The target is a bacterial AraC-type arabinose-binding/dimerisation domain-containing protein.

Target sequence: MIRAIKLYTGEDGHSHFTIGSVTHRDVKEADSIMFNETAPRSTYDWHPAPTTQYVITLSGTLLFETYHGEQFTLRPGDVLIAMDTHGTGHKWELIDDQPWRRVYVTFKEGADINFVPDAQ

Starting minibinder: MTEEEIKKELFRLMVRNGIESKLAPESKHAFIAAKYFALFKALAKLIGTIKYLQVYHRFQSAVFAKAGGPNPVLFSVEELREIGDELVQ

Folding the sequences together gives this model.
């Protein structure tokens, strides 16, 4: 099971999230791929996602925060499904001494996001 | 507007977002970002998502290289302008 967090803009204009997993063995068409690395202990102030995308985390542990103070941790091997493309967005910080190494994968708008929420 | 003019305007908007955030209380930063990001997306429609993302991430990388993070409130107005100028050349 590959842990995933779906991060989206609610009707209130603020980001919310659901924890779950990405579906296994599903083939998906992608539009672009981008590899990125950010130095340890970096922070990023409030921003929405630049586009709907998967963010596949290879290293680093991050704390994400949404406007009303709800938080989740993104860890190595986790997939963030970033869909909060408008509104107040989120902020994050690296909370371990590793760089955040990750892959961004974009796909057609409206495509299935291959996400199964946890049964909680 | 030409593609090059749109790219320059995106950099200018990113600089203005940083300046406005720097001058505002922290409690306003999320709403300032929301405002400027709406403007970014309007320009993105004119050049397409891939070219928009290239510009967005070039700016972020330049900011990260100078401060270890994409938080423009850590920079002076002059530093933000220098980053913008370098990226449009």
């Amino acid at each position: 099971m590959i842990r995933a967090i779906k991060l989206y803009t609610g009707e209130d204009g603020h980001s919310h999230f659901t924890i779950g997993s990405v579906t296994h063995r599903d083939v998906k068409e992608a539009d672009s791929i981008m590899f990125n690395e950010t130095a340890p202990r970096s922070t990023y102030d409030w921003h929405p996602a630049p586009t709907t995308q998967y963010v596949i985390t290879l290293s680093g542990t991050l704390l994400f925060e949404t406007y009303h103070g709800e938080q989740f941790t993104l860890r190595p091997g986790d997939v963030l499904i970033a869909m909060d493309t408008h509104g107040t967005g989120h902020k994050w910080e690296l909370i371990d001494d590793q760089p955040w190494r990750r892959v961004y994968v974009t796909f057609k708008e409206g495509a299935d996001i291959n996400f199964v929420p946890d049964a909680q | 507007m030409t593609e090059e003019e749109i790219k320059k305007e995106l950099f200018r908007l990113m600089v203005r977002n940083g300046i406005e955030s720097k001058l505002a209380p922290e409690s306003k930063h999320a709403f300032i970002a929301a405002k400027y990001f709406a403007l970014f997306k309007a320009l993105a429609k004119l050049i397409g998502t891939i070219k928009y993302l290239q510009v967005y991430h070039r700016f972020q990388s330049a900011v990260f290289a100078k401060a270890g993070g994409p938080n423009p409130v850590l920079f002076s107005v002059e530093e933000l302008r220098e980053i913008g100028d370098e990226l449009v050349q």

All the structures and binding outcomes below are computed predictions, and none has been measured in an experiment.

The first mutant, A33L, underperforms the starting design in silico by a wide margin. The binder's Ala33 sits on helix 2, where its methyl group just grazes Trp46 and His47 in a loop of the target. With leucine there, the binder can no longer be placed on the target with confidence, so there are no new contacts to interpret. A reasonable inference is that the helix lies too close to this loop to accept a much larger side chain. The starting design remains the running best.

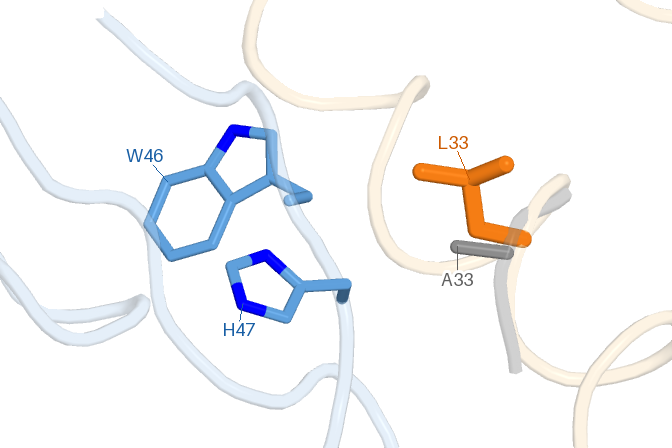
A33L beside the target's Trp46 and His47, with the old side chain in gray, the new one in orange and target residues in blue. In every panel, a dashed line is a polar contact in that particular model; the text follows the consensus of the predictions, so the two can differ.

F64E, on helix 3, is predicted to strengthen binding. The binder's Phe64 rests against the target's Thr38 and Trp92, whereas the glutamate only brushes Glu37 and Thr38. Elsewhere, the binder's Pro70 picks up packing against the target's Thr38, and the binder's His57 loses its contact with the target's Tyr104.

Trading an aromatic contact for a carboxylate near another carboxylate is not an obvious gain, and the contacts don't fully explain it. One possibility is that removing the ring lets the binder loop carrying Pro70 settle more comfortably on the target. F64E is carried forward, and this mutant becomes the running best.

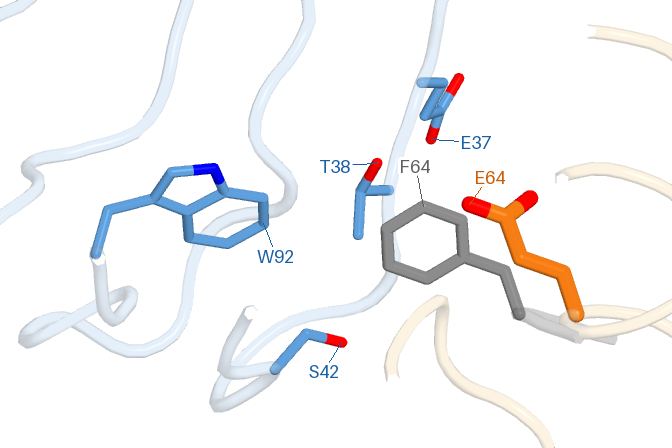
F64E, shown with Glu37, Thr38, Ser42 and Trp92 of the target.

With F37L + P70I, predicted affinity stays about where it is. On helix 2, Phe37 lies against the target's His47, Pro48 and Pro50, and the smaller leucine keeps only Pro48. In the binder loop, Ile70 holds on to the target's Thr38 and Trp92 as the proline does, while exchanging Ser42 for Tyr44. The binder's Tyr56 loses its hydrogen bond to the target's Tyr44, and the binder's Lys41 moves its hydrogen bond to the backbone of the target's Thr85. Both positions seem to accept another hydrophobic residue, although opposing effects could be cancelling. Neither mutation is kept.

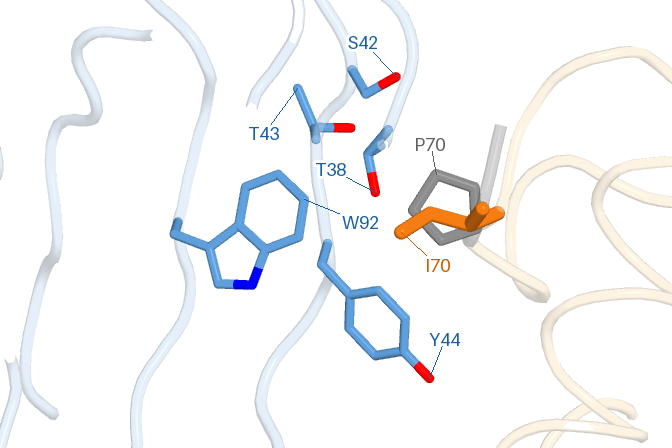
The P70I mutation among the target's Thr38, Ser42, Thr43, Tyr44 and Trp92.

Q60L is level with the running best by the score. Gln60, on binder helix 3, both leans on the target's Tyr44 and hydrogen bonds to it. Leucine is of similar size and preserves the packing, but its side chain has no polar group to make the bond. The binder's Lys41 also gains a hydrogen bond to the backbone of the target's Thr85. The glutamine's bond appears to be worth little on balance, as often happens when water can satisfy the same groups. Gln60 stays.

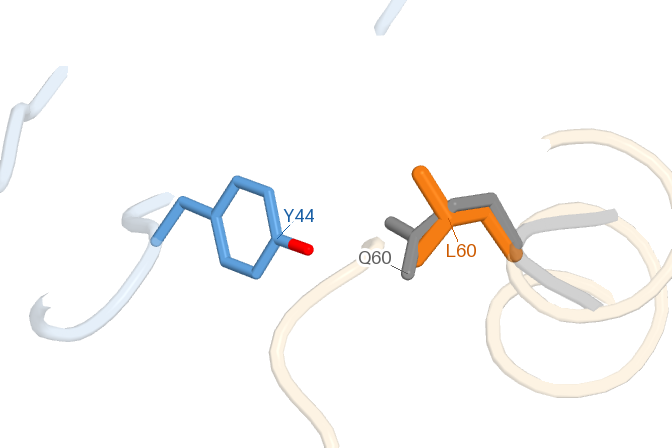
Q60L next to the target's Tyr44.

K41S makes no appreciable difference to predicted binding. The long lysine side chain reaches from helix 2 to hydrogen bond with the target's Thr85, while the short serine makes no lasting contact with the target. At the same time, the binder's Ala33 settles against the target's Trp46. That packing may offset the loss, or a bond made by a flexible lysine may contribute little to begin with. The running best keeps Lys41.

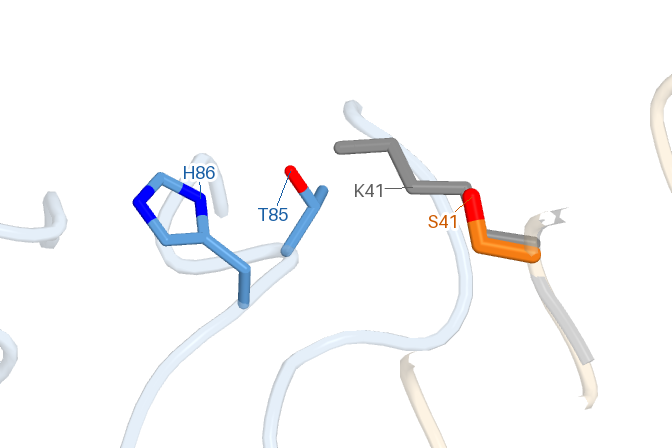
K41S with target residues Thr85 and His86.

The Q60A mutant performs about as well as the running best in silico. Alanine gives up both the hydrogen bond and the packing that Gln60 offers the target's Tyr44. The binder loop following helix 3 becomes more involved, however: Pro72 meets the target's Tyr44, Val73 meets its Asp45, and Asn71 hydrogen bonds to the backbone of that aspartate. Taken with Q60L, this suggests that the side chain at position 60 is dispensable, perhaps because the loop can cover the same patch. The mutation is not retained.

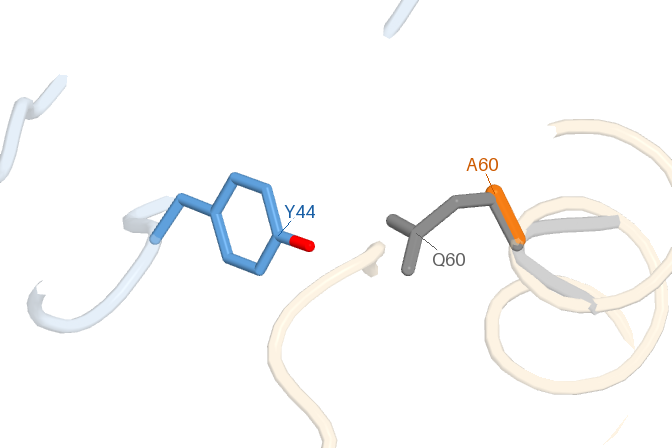
Q60A and Tyr44 of the target.

P72I brings neither a predicted gain nor a predicted loss. Pro72, in the binder loop, has only a glancing contact with the target's Tyr44 in the running best, and isoleucine finds no consistent partner. Nearby, the binder's Glu64 gains a hydrogen bond to the target's Thr38, and the binder's Val73 comes to rest on the target's Asp45. The extra hydrophobic surface presumably earns nothing because it is not buried against the target. Pro72 is left in place.

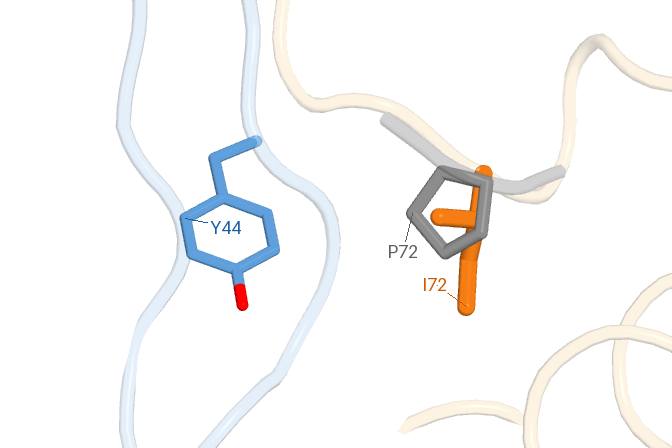
P72I, drawn with the target's Tyr44.

For A30P, predicted affinity is essentially unchanged. The binder's Ala30 nestles against the target's Trp46, Tyr67 and Thr88, and proline touches the same residues. Proline usually disrupts a helix because it lacks a backbone NH, but position 30 is near the start of helix 2, where that matters much less. It seems to serve as another compact, nonpolar group against this largely aromatic patch. The running best continues with alanine.

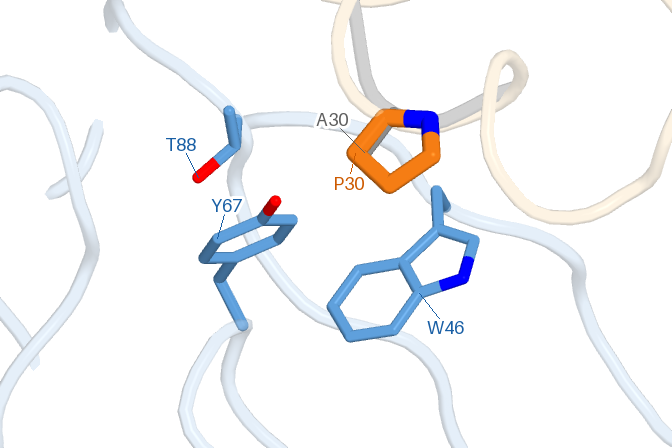
A30P with Trp46, Tyr67 and Thr88 of the target.

A34L + E64A is predicted to weaken binding severely. In the running best, Ala34 on helix 2 sits against the target's Gly87, and Glu64 on helix 3 lightly touches the target's Glu37 and Thr38. The mutant has no reliable bound arrangement, so its contacts are unknown.

An alanine facing a glycine implies a very close approach to the target's backbone, which makes crowding by Leu34 a plausible cause. Neither mutation is tested alone, though, so losing the glutamate may also matter. Both are dropped.

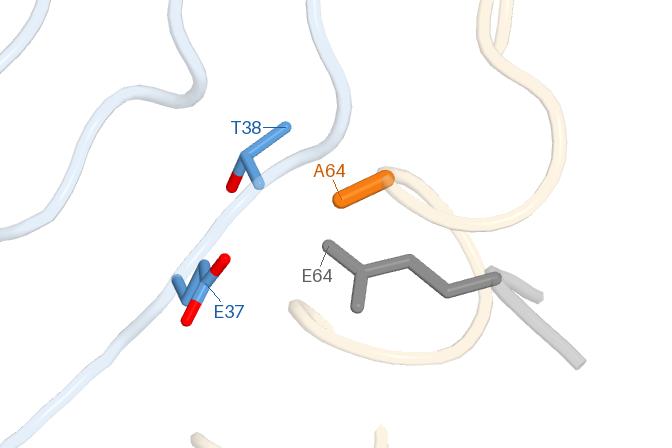
E64A with the target's Glu37 and Thr38, the mutant being overlaid on the pose of the earlier design.

A33I + N71Q is far inferior to the running best by the score. Ala33 only skims the target's Trp46, His47 and Pro48, while isoleucine packs against Trp46 and His47. In the binder loop, Asn71 lightly touches the target's Thr43, Tyr44 and Asp45, while glutamine hydrogen bonds to both the side chain and the backbone of Thr43.

Locally these look like improvements, but further along helix 2, Phe37 loses the target's Pro50 and Lys41 loses its bond to the target's Thr85. The bulkier residue at 33 may be propping the helix away from the target, which would agree with A33L, although a cost from Gln71 cannot be excluded. The pair is discarded.

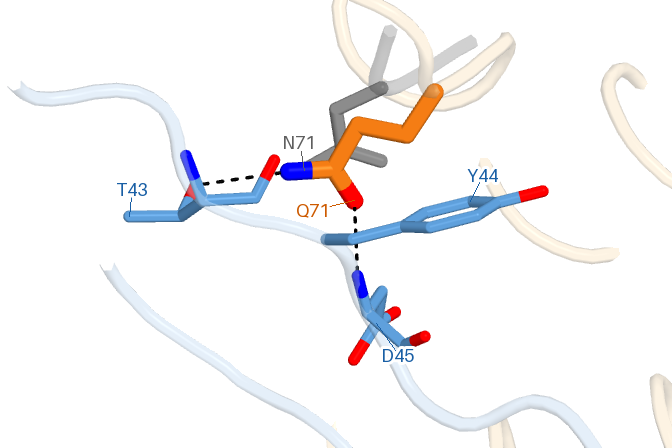
N71Q alongside the target's Thr43, Tyr44 and Asp45.

With A33G + E64K, predicted affinity decreases sharply. Glycine loses the alanine's light contacts with the target's Trp46, His47 and Pro48, and Lys64 grazes only Thr38 of the target, where the glutamate also reaches Glu37. The losses spread across both helices: the binder's Phe37 leaves the target's Pro50, its Ile50 leaves the target's Ser32, and its Tyr56 no longer hydrogen bonds to the target's Tyr44.

Glycine tends to destabilise helices, so position 33 may need a residue that favors a helix as well as being small. The charge reversal at 64 could also contribute, and the two effects cannot be separated here. The running best still carries F64E alone.

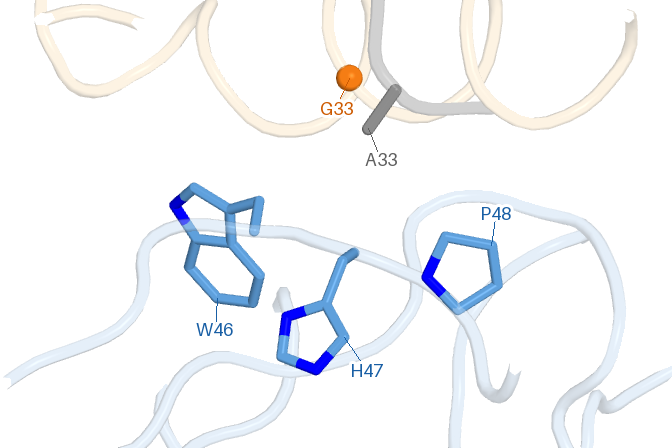
A33G with the target's Trp46, His47 and Pro48.

K22H + Q60L roughly ties with the running best in silico. Position 22 is on binder helix 1 and has no persistent contact with the target as either lysine or histidine. Leu60 behaves as it does in the single mutant, staying against the target's Tyr44 without the glutamine's hydrogen bond, and the binder's Val73 gains contact with the target's Asp45. Since Q60L alone is neutral, K22H appears to be neutral too. Neither is adopted.

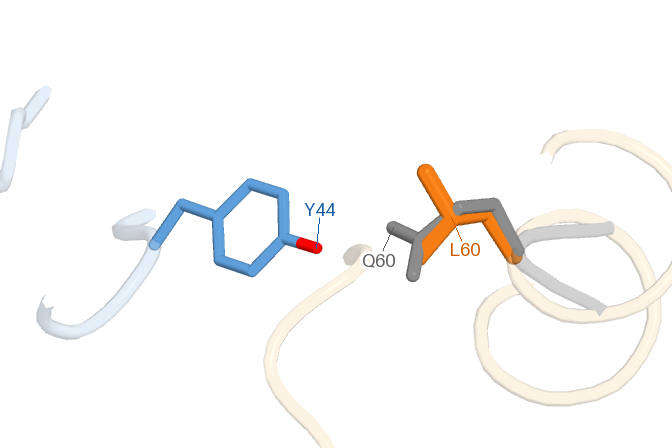
The Q60L mutation of this pair, beside the target's Tyr44.

H29K + A30T gives a predicted loss. His29, near the start of helix 2, hydrogen bonds to the target's Asp45. Lysine could in principle pair with that aspartate, but it only brushes Asp45 and Trp46. Thr30 keeps the alanine's contacts with the target's Trp46, Tyr67 and Thr88. The binder's Ala33 gains packing on the target's Trp46, while the binder's Glu26 ends up close to the target's Asp45, bringing like charges together.

The missing hydrogen bond, that repulsion and the poorer helix propensity of threonine are all possible causes, and neither mutation can be singled out. His29 and Ala30 remain.

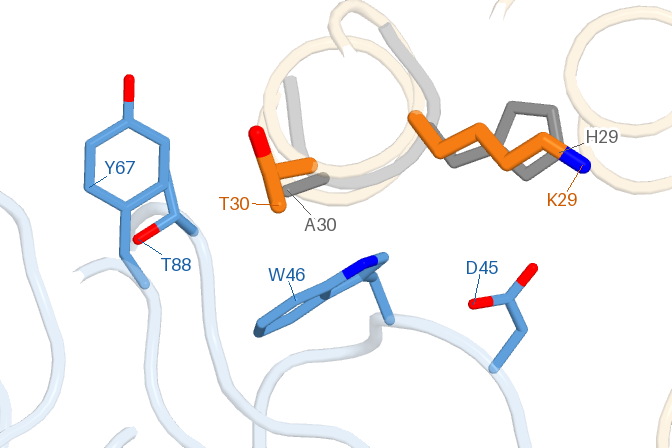
H29K + A30T, shown with Asp45, Trp46, Tyr67 and Thr88 of the target.

F37D + F75L outperforms the running best in silico. Phe37 spreads over the target's His47, Pro48 and Pro50, whereas aspartate contacts only Pro48. Position 75, in the binder loop, makes no sustained contact with the target before or after. Along helix 2, Ala33 now packs against the target's Trp46, and Lys41 trades its hydrogen bond with the target's Thr85 for one to the backbone of Ala49, while lying across Pro50.

Removing the ring may leave room for Lys41 to take over at the target's Pro50, and an aspartate one helical turn away could help hold the lysine in position. That is an inference, and an indirect benefit from Leu75 remains possible. Both mutations join F64E in the new running best.

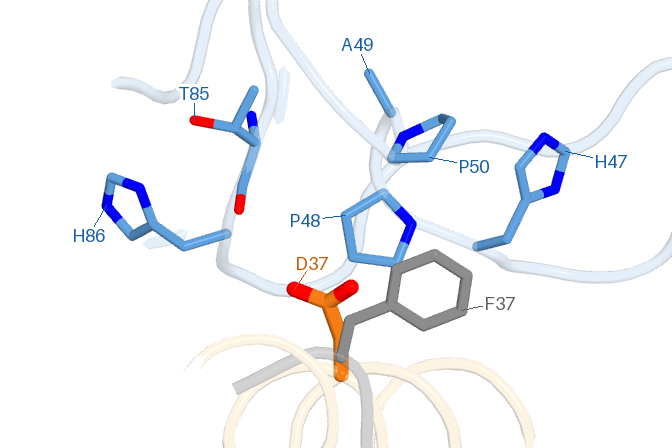
F37D among the target's His47, Pro48, Ala49, Pro50, Thr85 and His86.

L23K leaves predicted binding much as it is. This position is on binder helix 1, and neither leucine nor lysine engages the target in any steady way. Going from hydrophobic to charged is a substantial chemical change, but it probably happens too far from the interface to register. Leu23 is retained.

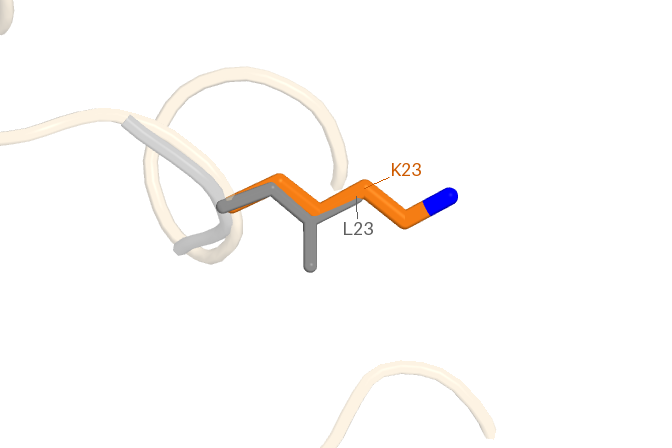
L23K, with no target residue near enough to be drawn.

By the score, H57Q is on a par with the running best. His57 on helix 3 lies against Met34 in a strand of the target. Glutamine preserves that contact and adds a hydrogen bond to the target's Asn36. Polar groups have to shed water before they can bond to each other, which may be why the addition brings no net benefit. The running best keeps His57.

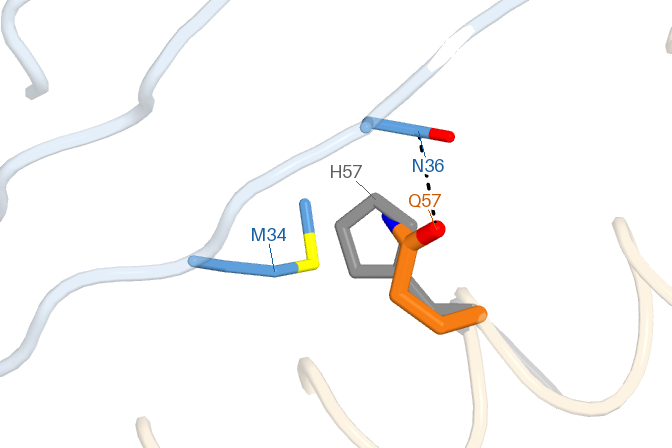
H57Q with the target's Met34 and Asn36.

E64D + L74M is predicted neither to strengthen nor to weaken binding. The shorter aspartate loses the glutamate's slight contacts with the target's Glu37 and Thr38, and Met74 in the binder loop loses the leucine's slight contact with the target's Thr43. Position 64 can evidently withdraw from the target at little cost in this mutant. That fits the idea that F64E helps through removal of the ring, or through negative charge, more than through a specific contact. Neither mutation goes forward.

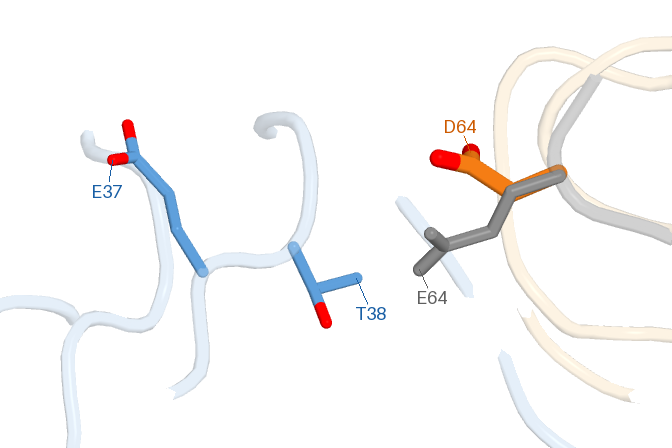
E64D beside Glu37 and Thr38 of the target.

With H29R, predicted affinity holds steady. The binder's His29 hydrogen bonds to the target's Asp45 and packs against it, and arginine replaces this with a salt bridge to the same residue. An exposed ion pair is often worth no more than a well-placed hydrogen bond. Set beside the mutant containing Lys29, this suggests that engaging the aspartate matters more than simply carrying a positive charge, though that mutant also changes position 30. His29 stays.

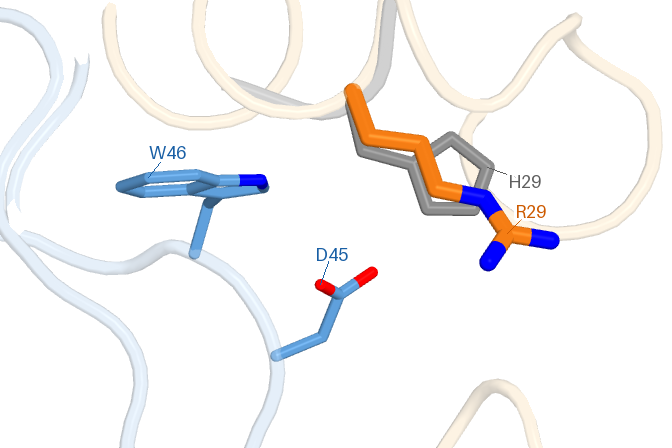
H29R with target residues Asp45 and Trp46.

N71D performs much like the running best in silico. In that design, the binder's Asn71 hydrogen bonds to the target's Thr43 and to the backbone of Asp45, and it packs against Thr43 and Tyr44. Aspartate keeps the backbone bond and lies against the target's Tyr44 and Asp45, but lets go of Thr43. The binder's Tyr56 also loses its hydrogen bond to the target's Tyr44. Asparagine and aspartate have similar shapes and can both accept a bond from a backbone NH, which may explain the tolerance. The mutation is not kept.

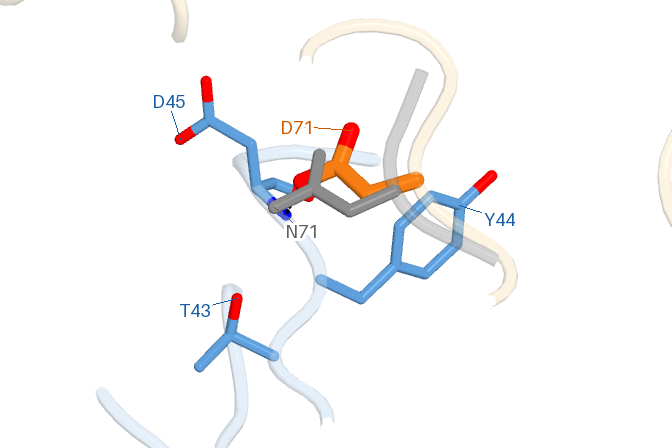
N71D, drawn with the target's Thr43, Tyr44 and Asp45.

The best design overall is F37D + F64E + F75L, which is far superior to the starting design by the score.

Final sequence: MTEEEIKKELFRLMVRNGIESKLAPESKHAFIAAKYDALFKALAKLIGTIKYLQVYHRFQSAVEAKAGGPNPVLLSVEELREIGDELVQ

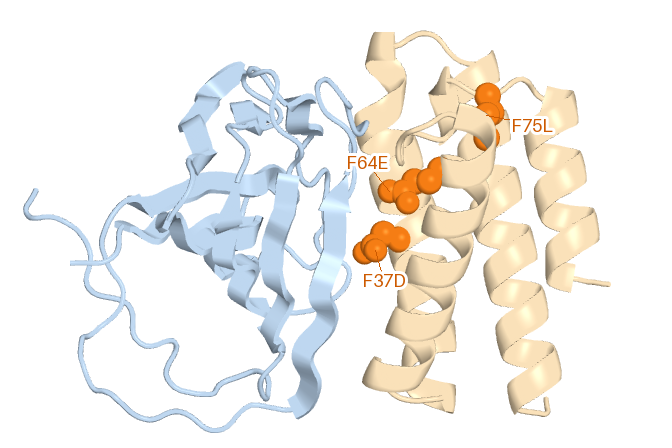
The whole final complex, with the target in pale blue, the binder in pale orange and the side chains that differ from the start as orange spheres.

Against this target, the predictions favor a binder that brings helix 2 close to the loops around the target's Trp46 and Gly87, using small side chains. Alanine is the preferred residue at binder positions 33 and 34, and alanine or proline suits position 30. Beside them, the binder's Phe31 lies against the target's His14, Tyr67 and Thr88. Binder position 29 does well with histidine or arginine engaging the target's Asp45. The best design pairs Asp37 with a Lys41 that reaches the target's Pro50 and the backbone of Ala49 and Thr85.

On helix 3, the binder's Tyr52, Leu53 and Tyr56 gather around the target's Pro50, with Tyr56 also bonding to the target's Tyr44. These aromatic and hydrophobic residues, like Phe31, are never varied, so their importance is inferred from the modelled contacts alone. The binder loop completes the interface, with a nonpolar residue at 70 against the target's Thr38, Tyr44 and Trp92, and asparagine or aspartate at 71 bonding to the backbone of the target's Asp45. At binder position 64 the predictions favor an acidic residue over phenylalanine, while positions 22, 23, 57, 60 and 72 tolerate the substitutions tried.

The clearest thing to avoid is bulk at binder position 33. Glycine at 33, leucine at 34, lysine or alanine at 64, glutamine at 71 and the combination of Lys29 with Thr30 also call for caution, although their predicted losses all come from double mutants. Adding a hydrogen bond or salt bridge does little by itself here, and the predictions appear to favor keeping the close fit of helix 2 over collecting extra contacts.